# A nanobody against a Shewanella HTH cro/C1-type domain-containing protein

Target: MSNDVLKNIESLESQLLDSLKQLNEVKSELNRSLYKAKYQSLYEISNTAELGKLLSEFRAKERIEVSDIALHSDASRGTITRVLDDPKGTSIATVISVVEALGGKLCIVK

Starting nanobody, numbered sequentially like the target: DVQLVESGGGLVQPGGSLRLSCAASESLLSMPHVAWYRQGPGEQRELVAVINSDGNTNYADSVKGRFTISRDNAKNMVYLLMSNLRPEDTAVYYCNRSLIGPWGQGTQVTVSS

The predicted pose of the binder on its target:
Amino acid sequence: MSNDVLKNIESLESQLLDSLKQLNEVKSELNRSLYKAKYQSLYEISNTAELGKLLSEFRAKERIEVSDIALHSDASRGTITRVLDDPKGTSIATVISVVEALGGKLCIVK
Amino acid sequence: DVQLVESGGGLVQPGGSLRLSCAASESLLSMPHVAWYRQGPGEQRELVAVINSDGNTNYADSVKGRFTISRDNAKNMVYLLMSNLRPEDTAVYYCNRSLIGPWGQGTQVTVSS
């Protein structure tokens, strides 16, 4: 086997290793971008019942226990249940706490 | 983006104590709550303790009286002082501002004789 064939094989191996390295870097960057996009999703809310429904969907999707939300928000389980149904009549401080507990932020866009 | 970095884990004997640290990349005053969580081998992640911006605290029943969460706003640090440790406290401990990700690398606490 000539030296030229061996050098060609080694060159191809180096190119494959570089390509795998680049693929791993792209996959890592994609994972970070997907995570950032999930965290930055915007939801338009027209009333308190829509907020309750959205929070209930977040809880269900992530399978979060009401007791954990209550502990995190320093609120009763009954209060959390009402917020997840419709936070109408619940203090804004408590509503913000529940939104934050479920990984969200309340934003004003104008 | 706020980053929370856990540290201070290690191997400790039953009945021992350990203090975990959580370093925040932004002011703790902008976070209504910061909490410690733990996940044991093959178990679901569970909330352990929470502290709000006013310094009020809450604890899971399993750690009440043994763990103390505290905060240092000047240093942007949250601490978990764990006392009277038991083998069932063995877990990776995470700090986070919510019940949902992102999660850091966590810090391993192993309680073994």

All structures and binding effects here are computed, not measured.

## The CDR loops around target His72

Q: Could Y59V, L99Y and P102V tighten the binder's hold?

A: No, the predicted hold is far looser. Binder Leu99 originally nestles among target Ile64, Asp68, Ile69, His72 and Ala101, while Pro102 rests against target Tyr35 and Tyr59 grazes target Leu71. The candidate has no reliable placement. Tyrosine may overfill the leucine's niche, though that change is not isolated.

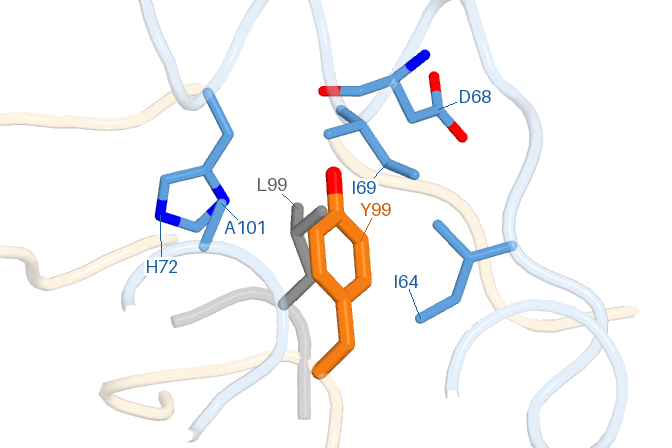
L99Y (old side chain gray, new orange) among target Ile64, Ile69 and His72 (blue). Only one of the repeated predictions is pictured each time, with dashes for its possible hydrogen bonds; the text counts only contacts that most of the models share.

Q: Are A35L, R97K and S98Y harmful or helpful to the complex?

A: Very harmful, by prediction, leaving the binding position uncertain. In the starting design, Arg97 forms a salt bridge with target Glu100, Ser98 touches target Ala101, and Ala35 skims target His72. Lysine preserves the charge, so crowding by the other two changes is plausible.

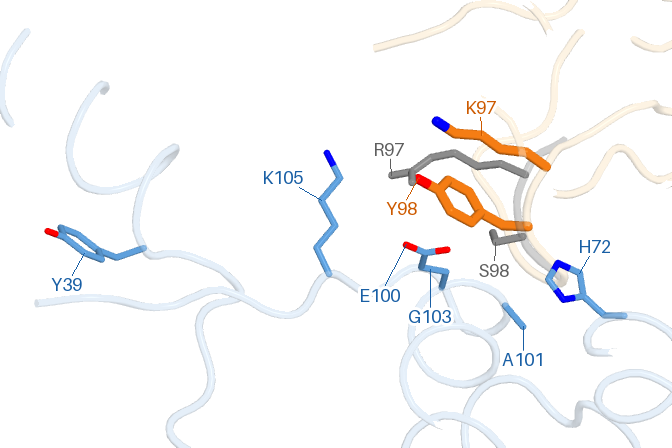
S98Y and R97K with target His72, Glu100 and Ala101.

Q: True or false: A35K, Y59F and P102G weaken the binder.

A: True, predicted binding is much weaker, with no dependable arrangement. Lysine may bury a charge near target His72, while glycine removes the ring that meets target Tyr35.

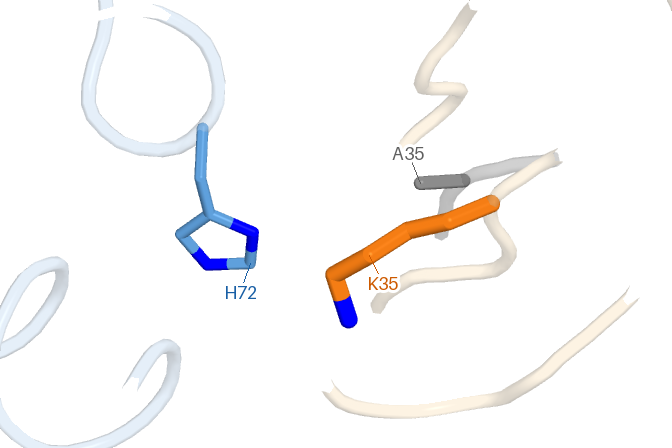
A35K beside target His72.

Q: How would you summarise the effect of P32Y, A35Y and N58M?

A: Greatly reduced predicted binding, with no clear docking position. Binder Pro32 originally touches target Glu100, and Asn58 hydrogen-bonds to target Asp74 and the Leu71 backbone. Methionine cannot donate those bonds, and the tyrosines may add awkward bulk.

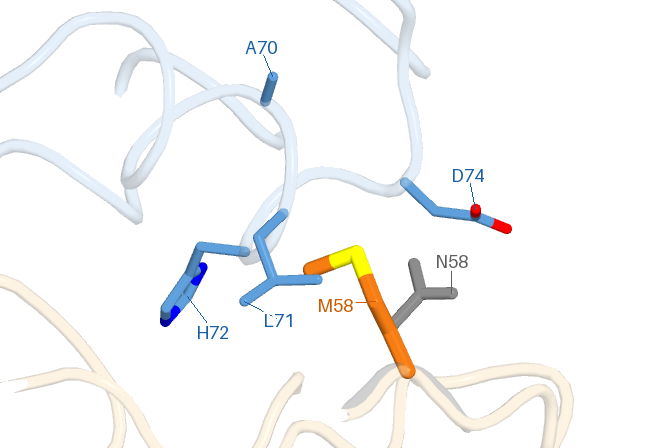
N58M, overlaid on the earlier pose, with target Leu71, His72 and Asp74.

## CDR3 and the target's Tyr35 side

Q: What verdict would you give S98P, I100T and G101S?

A: Strongly unfavourable; predicted binding plunges and the placement becomes unreliable. Binder Ile100 normally lies against target Glu62, Ile64 and Leu102, and Gly101's backbone hydrogen-bonds to target Tyr35. Threonine offers less nonpolar surface, and proline may distort the loop.

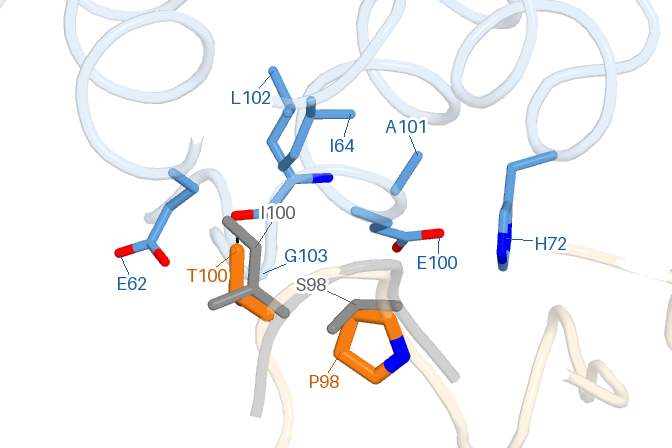
I100T and S98P with target Glu62, Ile64, Ala101 and Leu102.

Q: Could H33Y, N56K and I100A give a tighter hold?

A: No, the predicted hold stays similar, and the starting design remains the current lead. The binder shifts. Tyr33 hydrogen-bonds to target Ser97, replacing histidine's bond to the target His72 backbone, and Lys56 gains a salt bridge with target Asp74. Ala100 retains only target Glu62, while Arg97 and Ser98 also lose contacts. Gains and losses may cancel.

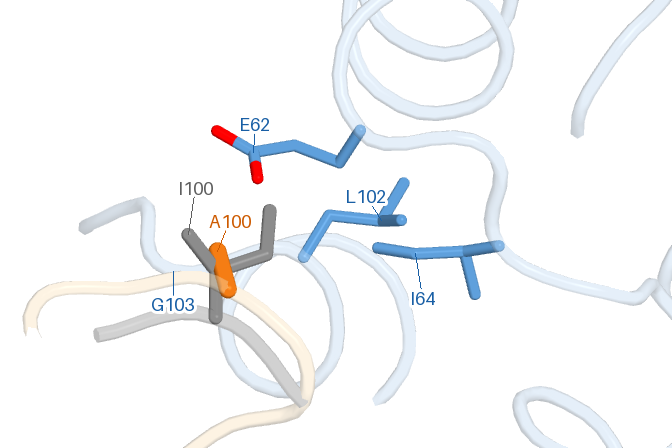
I100A with target Glu62, Ile64 and Leu102.

Q: Is G101R harmful or helpful?

A: Harmful, the prediction says. The backbone hydrogen bond to target Tyr35 disappears, and arginine finds no lasting partner. Binder Ile100 gains contact with target Gly103, apparently too little to compensate.

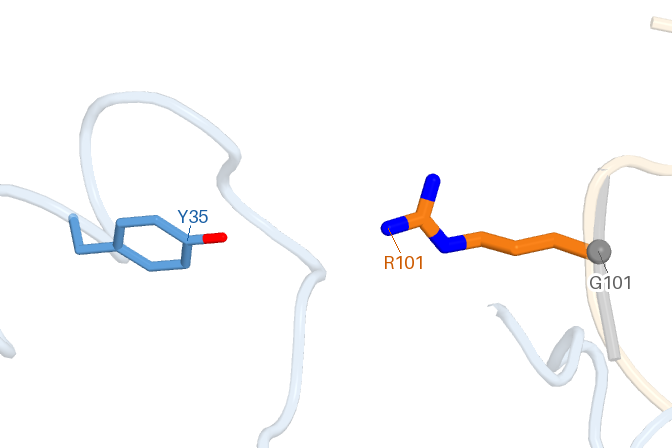
G101R beside target Tyr35.

Q: True or false: Y59L, I100V and P102R weaken binding.

A: True, it is predicted to weaken. The shorter Val100 keeps target Glu62 and Ile64 but loses Leu102, and Arg102 gives up proline's contact with target Tyr35. Leu59 still just brushes target Leu71, so the CDR3 losses are the likelier cause.

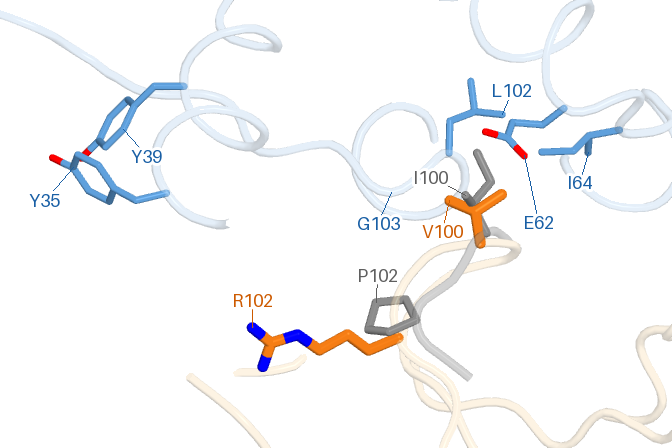
I100V and P102R with target Tyr35, Glu62, Ile64 and Leu102.

Q: In short, what do H33S, S98T and L99Y do to binding?

A: They sharply reduce it in the model, and no trustworthy complex emerges. Ser33 is probably too short to reach target His72, and tyrosine again displaces the well-enclosed binder Leu99. Either could contribute, as could threonine's branch beside target Ala101.

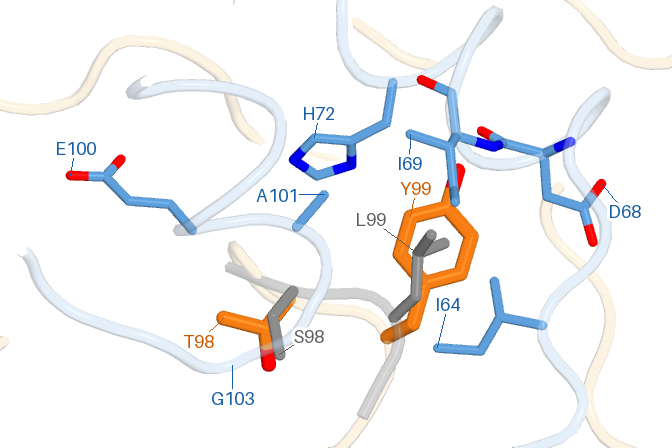
L99Y and S98T with target Ile64, Ile69, His72 and Ala101.

Q: What is your verdict on S98R, I100Y and P102I?

A: Very unfavourable; predicted binding falls steeply, with no settled position. Arginine may crowd target Ala101 where serine fitted. With the binder's contacts at 100 and 102 altered too, tyrosine cannot be judged separately.

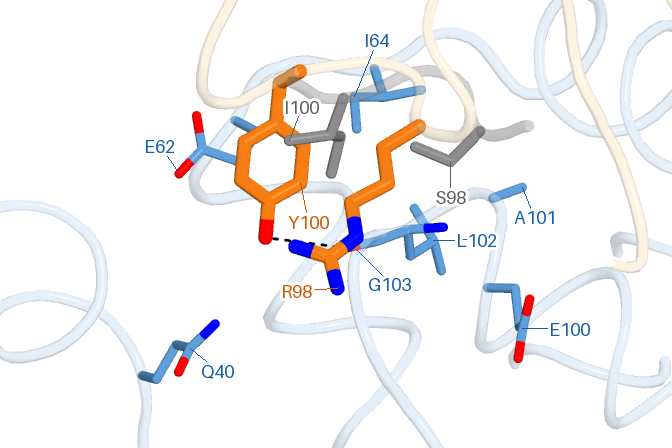
I100Y and S98R with target Glu62, Glu100, Ala101 and Leu102.

## The target's Leu71 and Glu100 patches

Q: Could N58R tighten the hold on the target?

A: Yes, the predicted hold is tighter, and this candidate becomes the current lead. Arginine keeps asparagine's hydrogen bond to the target Leu71 backbone and adds one to the His72 backbone, which binder His33 releases. It lies against target Asp74 instead of hydrogen-bonding to it. Its reach and multiple donors probably suit these backbone carbonyls.

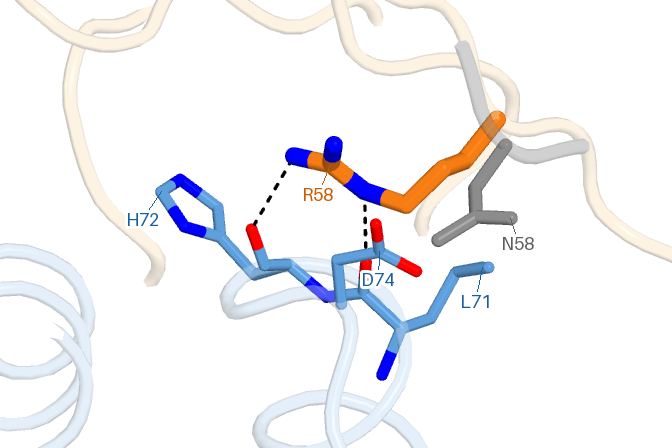
N58R with target Leu71, His72 and Asp74.

Q: Do H33Q, Y59I and I100N harm or help the complex?

A: They are predicted to harm it. Gln33 gains a hydrogen bond to target Ser97, and binder Arg97 a salt bridge with target Glu100. However, Asn100 trades isoleucine's packing for a hydrogen bond to the target Leu102 backbone, Ile59 loses touch, and binder Leu47 leaves target Asp68. The polar gains seem not to repay the lost packing.

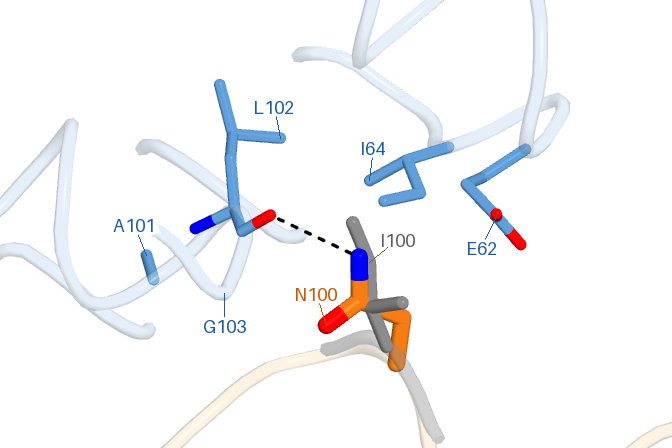
I100N with target Glu62, Ile64 and Leu102.

Q: True or false: P32K, H33R and I100F make a weaker binder.

A: False, predicted binding strengthens, and all three join the current lead. Lys32 and Arg33 each form a salt bridge with target Glu100, and Arg33 also hydrogen-bonds to target Ser97. Phe100 leaves target Ile64 but keeps Glu62 and Leu102 and adds Tyr35, Tyr39 and Gly103. Binder Leu47 gains a backbone hydrogen bond to target Asp68. Charge pairing and broader packing may both contribute.

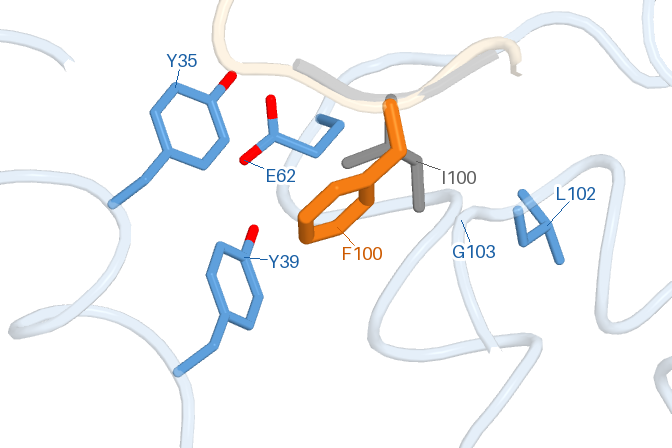
I100F, with the old binder overlaid on the new pose, among target Tyr35, Tyr39, Glu62 and Leu102.

## CDR3 and its supporting contacts

Q: How would you sum up A35P, L99V and G101S?

A: Predicted binding is severely reduced, and the complex is poorly defined. Valine may underfill binder Leu99's niche, while proline could disturb the strand beside target His72. Binder Gly101 only grazes target Tyr35 in the current lead, so its contacts explain little.

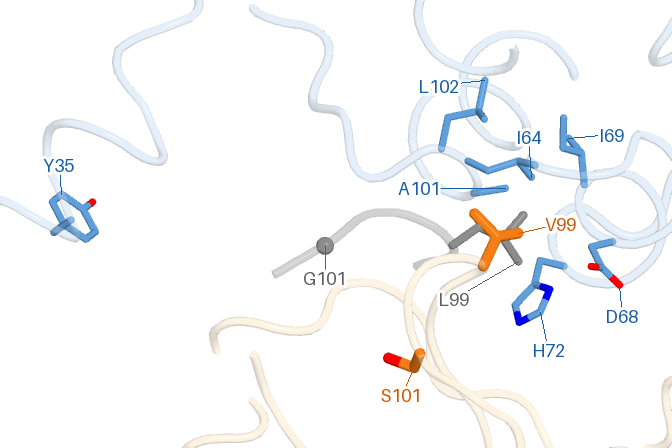
L99V and G101S with target Tyr35, Ile64, Ile69 and His72.

Q: What verdict do R33H, R58N and F100A earn?

A: Unfavourable; predicted binding goes down. His33 loses arginine's links to target Ser97 and Glu100. Asn58 regains its hydrogen bond to target Asp74 but drops the one to His72, and Ala100 touches only target Glu62. Binder Lys32 also stops packing against target Glu100, while Val50 gains contact with target His72. The shorter side chains probably reach too little of the surface.

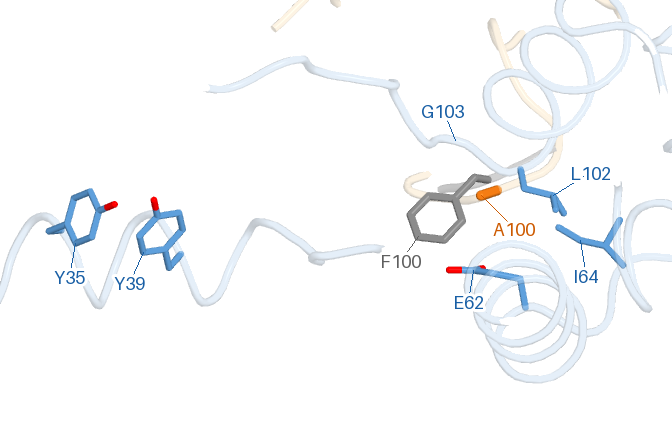
F100A with target Tyr35, Tyr39, Glu62 and Leu102.

Q: Could R58Y give the binder a firmer grip?

A: No, the predicted grip is far looser, with no credible placement. This lone change shows how sensitive binder position 58 is. A rigid ring probably cannot reach the target Leu71 and His72 carbonyls as arginine does, or Leu71 and Asp74 as asparagine does.

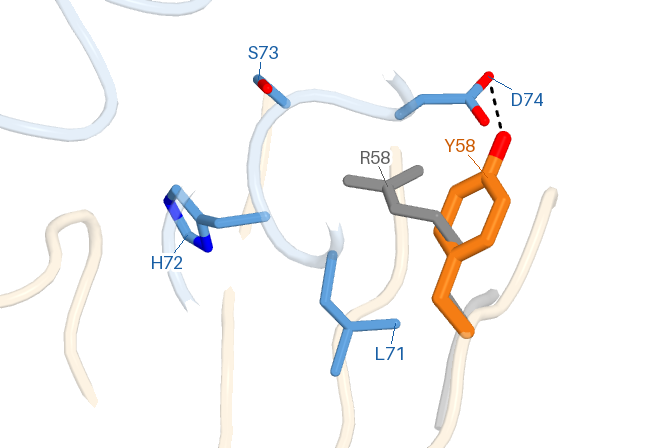
R58Y with target Leu71, His72 and Asp74.

Q: Are M31I, F100W and G101P harmful or helpful?

A: Helpful, by prediction, and all three enter the current lead. Trp100 keeps target Glu62, Leu102 and Gly103, exchanging Tyr35 and Tyr39 for Phe58. Pro101 adds contact with target Glu62 and may stiffen the loop, although binder Pro102 loses target Arg32. Position 31 has no lasting contact before or after. The CDR3 changes are the likelier contributors, but neither is isolated.

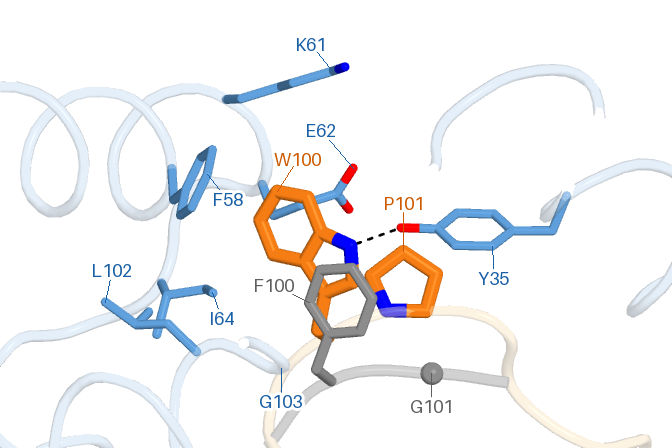
F100W and G101P with target Tyr35, Phe58, Glu62 and Leu102.

## What the target wants

The best design carries M31I, P32K, H33R, N58R, I100W and G101P. It is predicted to bind far better than the start, with a confidently modelled interface.

Final sequence: DVQLVESGGGLVQPGGSLRLSCAASESLLSIKRVAWYRQGPGEQRELVAVINSDGNTRYADSVKGRFTISRDNAKNMVYLLMSNLRPEDTAVYYCNRSLWPPWGQGTQVTVSS

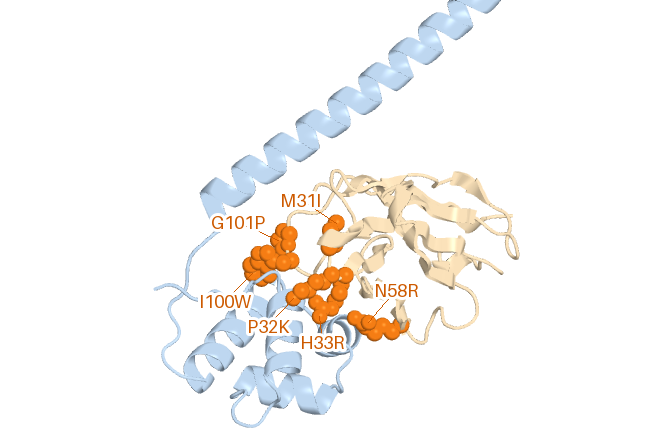
The final complex, with the target pale blue, the binder pale orange and side chains that differ from the start as orange spheres.

The predictions favor a nonpolar CDR3 core. Binder Leu99 sits among target Ile64, Ile69 and His72 and pairs backbones with Ala101. Position 100 does best with tryptophan or phenylalanine against target Glu62 and Leu102, followed by prolines at 101 and 102.

Around this core, they favor long, positive side chains: Lys32 and Arg33 facing target Glu100, and Arg58 bonding to the target Leu71 and His72 backbone. Only Arg58 shows its benefit as a lone change. Binder Leu47 and Arg97 add further contact with target His72.

The clearest things to avoid are tyrosine at binder position 58 and arginine at 101. Replacing binder Ala35, Ser98, Leu99 or Pro102 also accompanies poorer predicted binding every time, though always alongside other changes.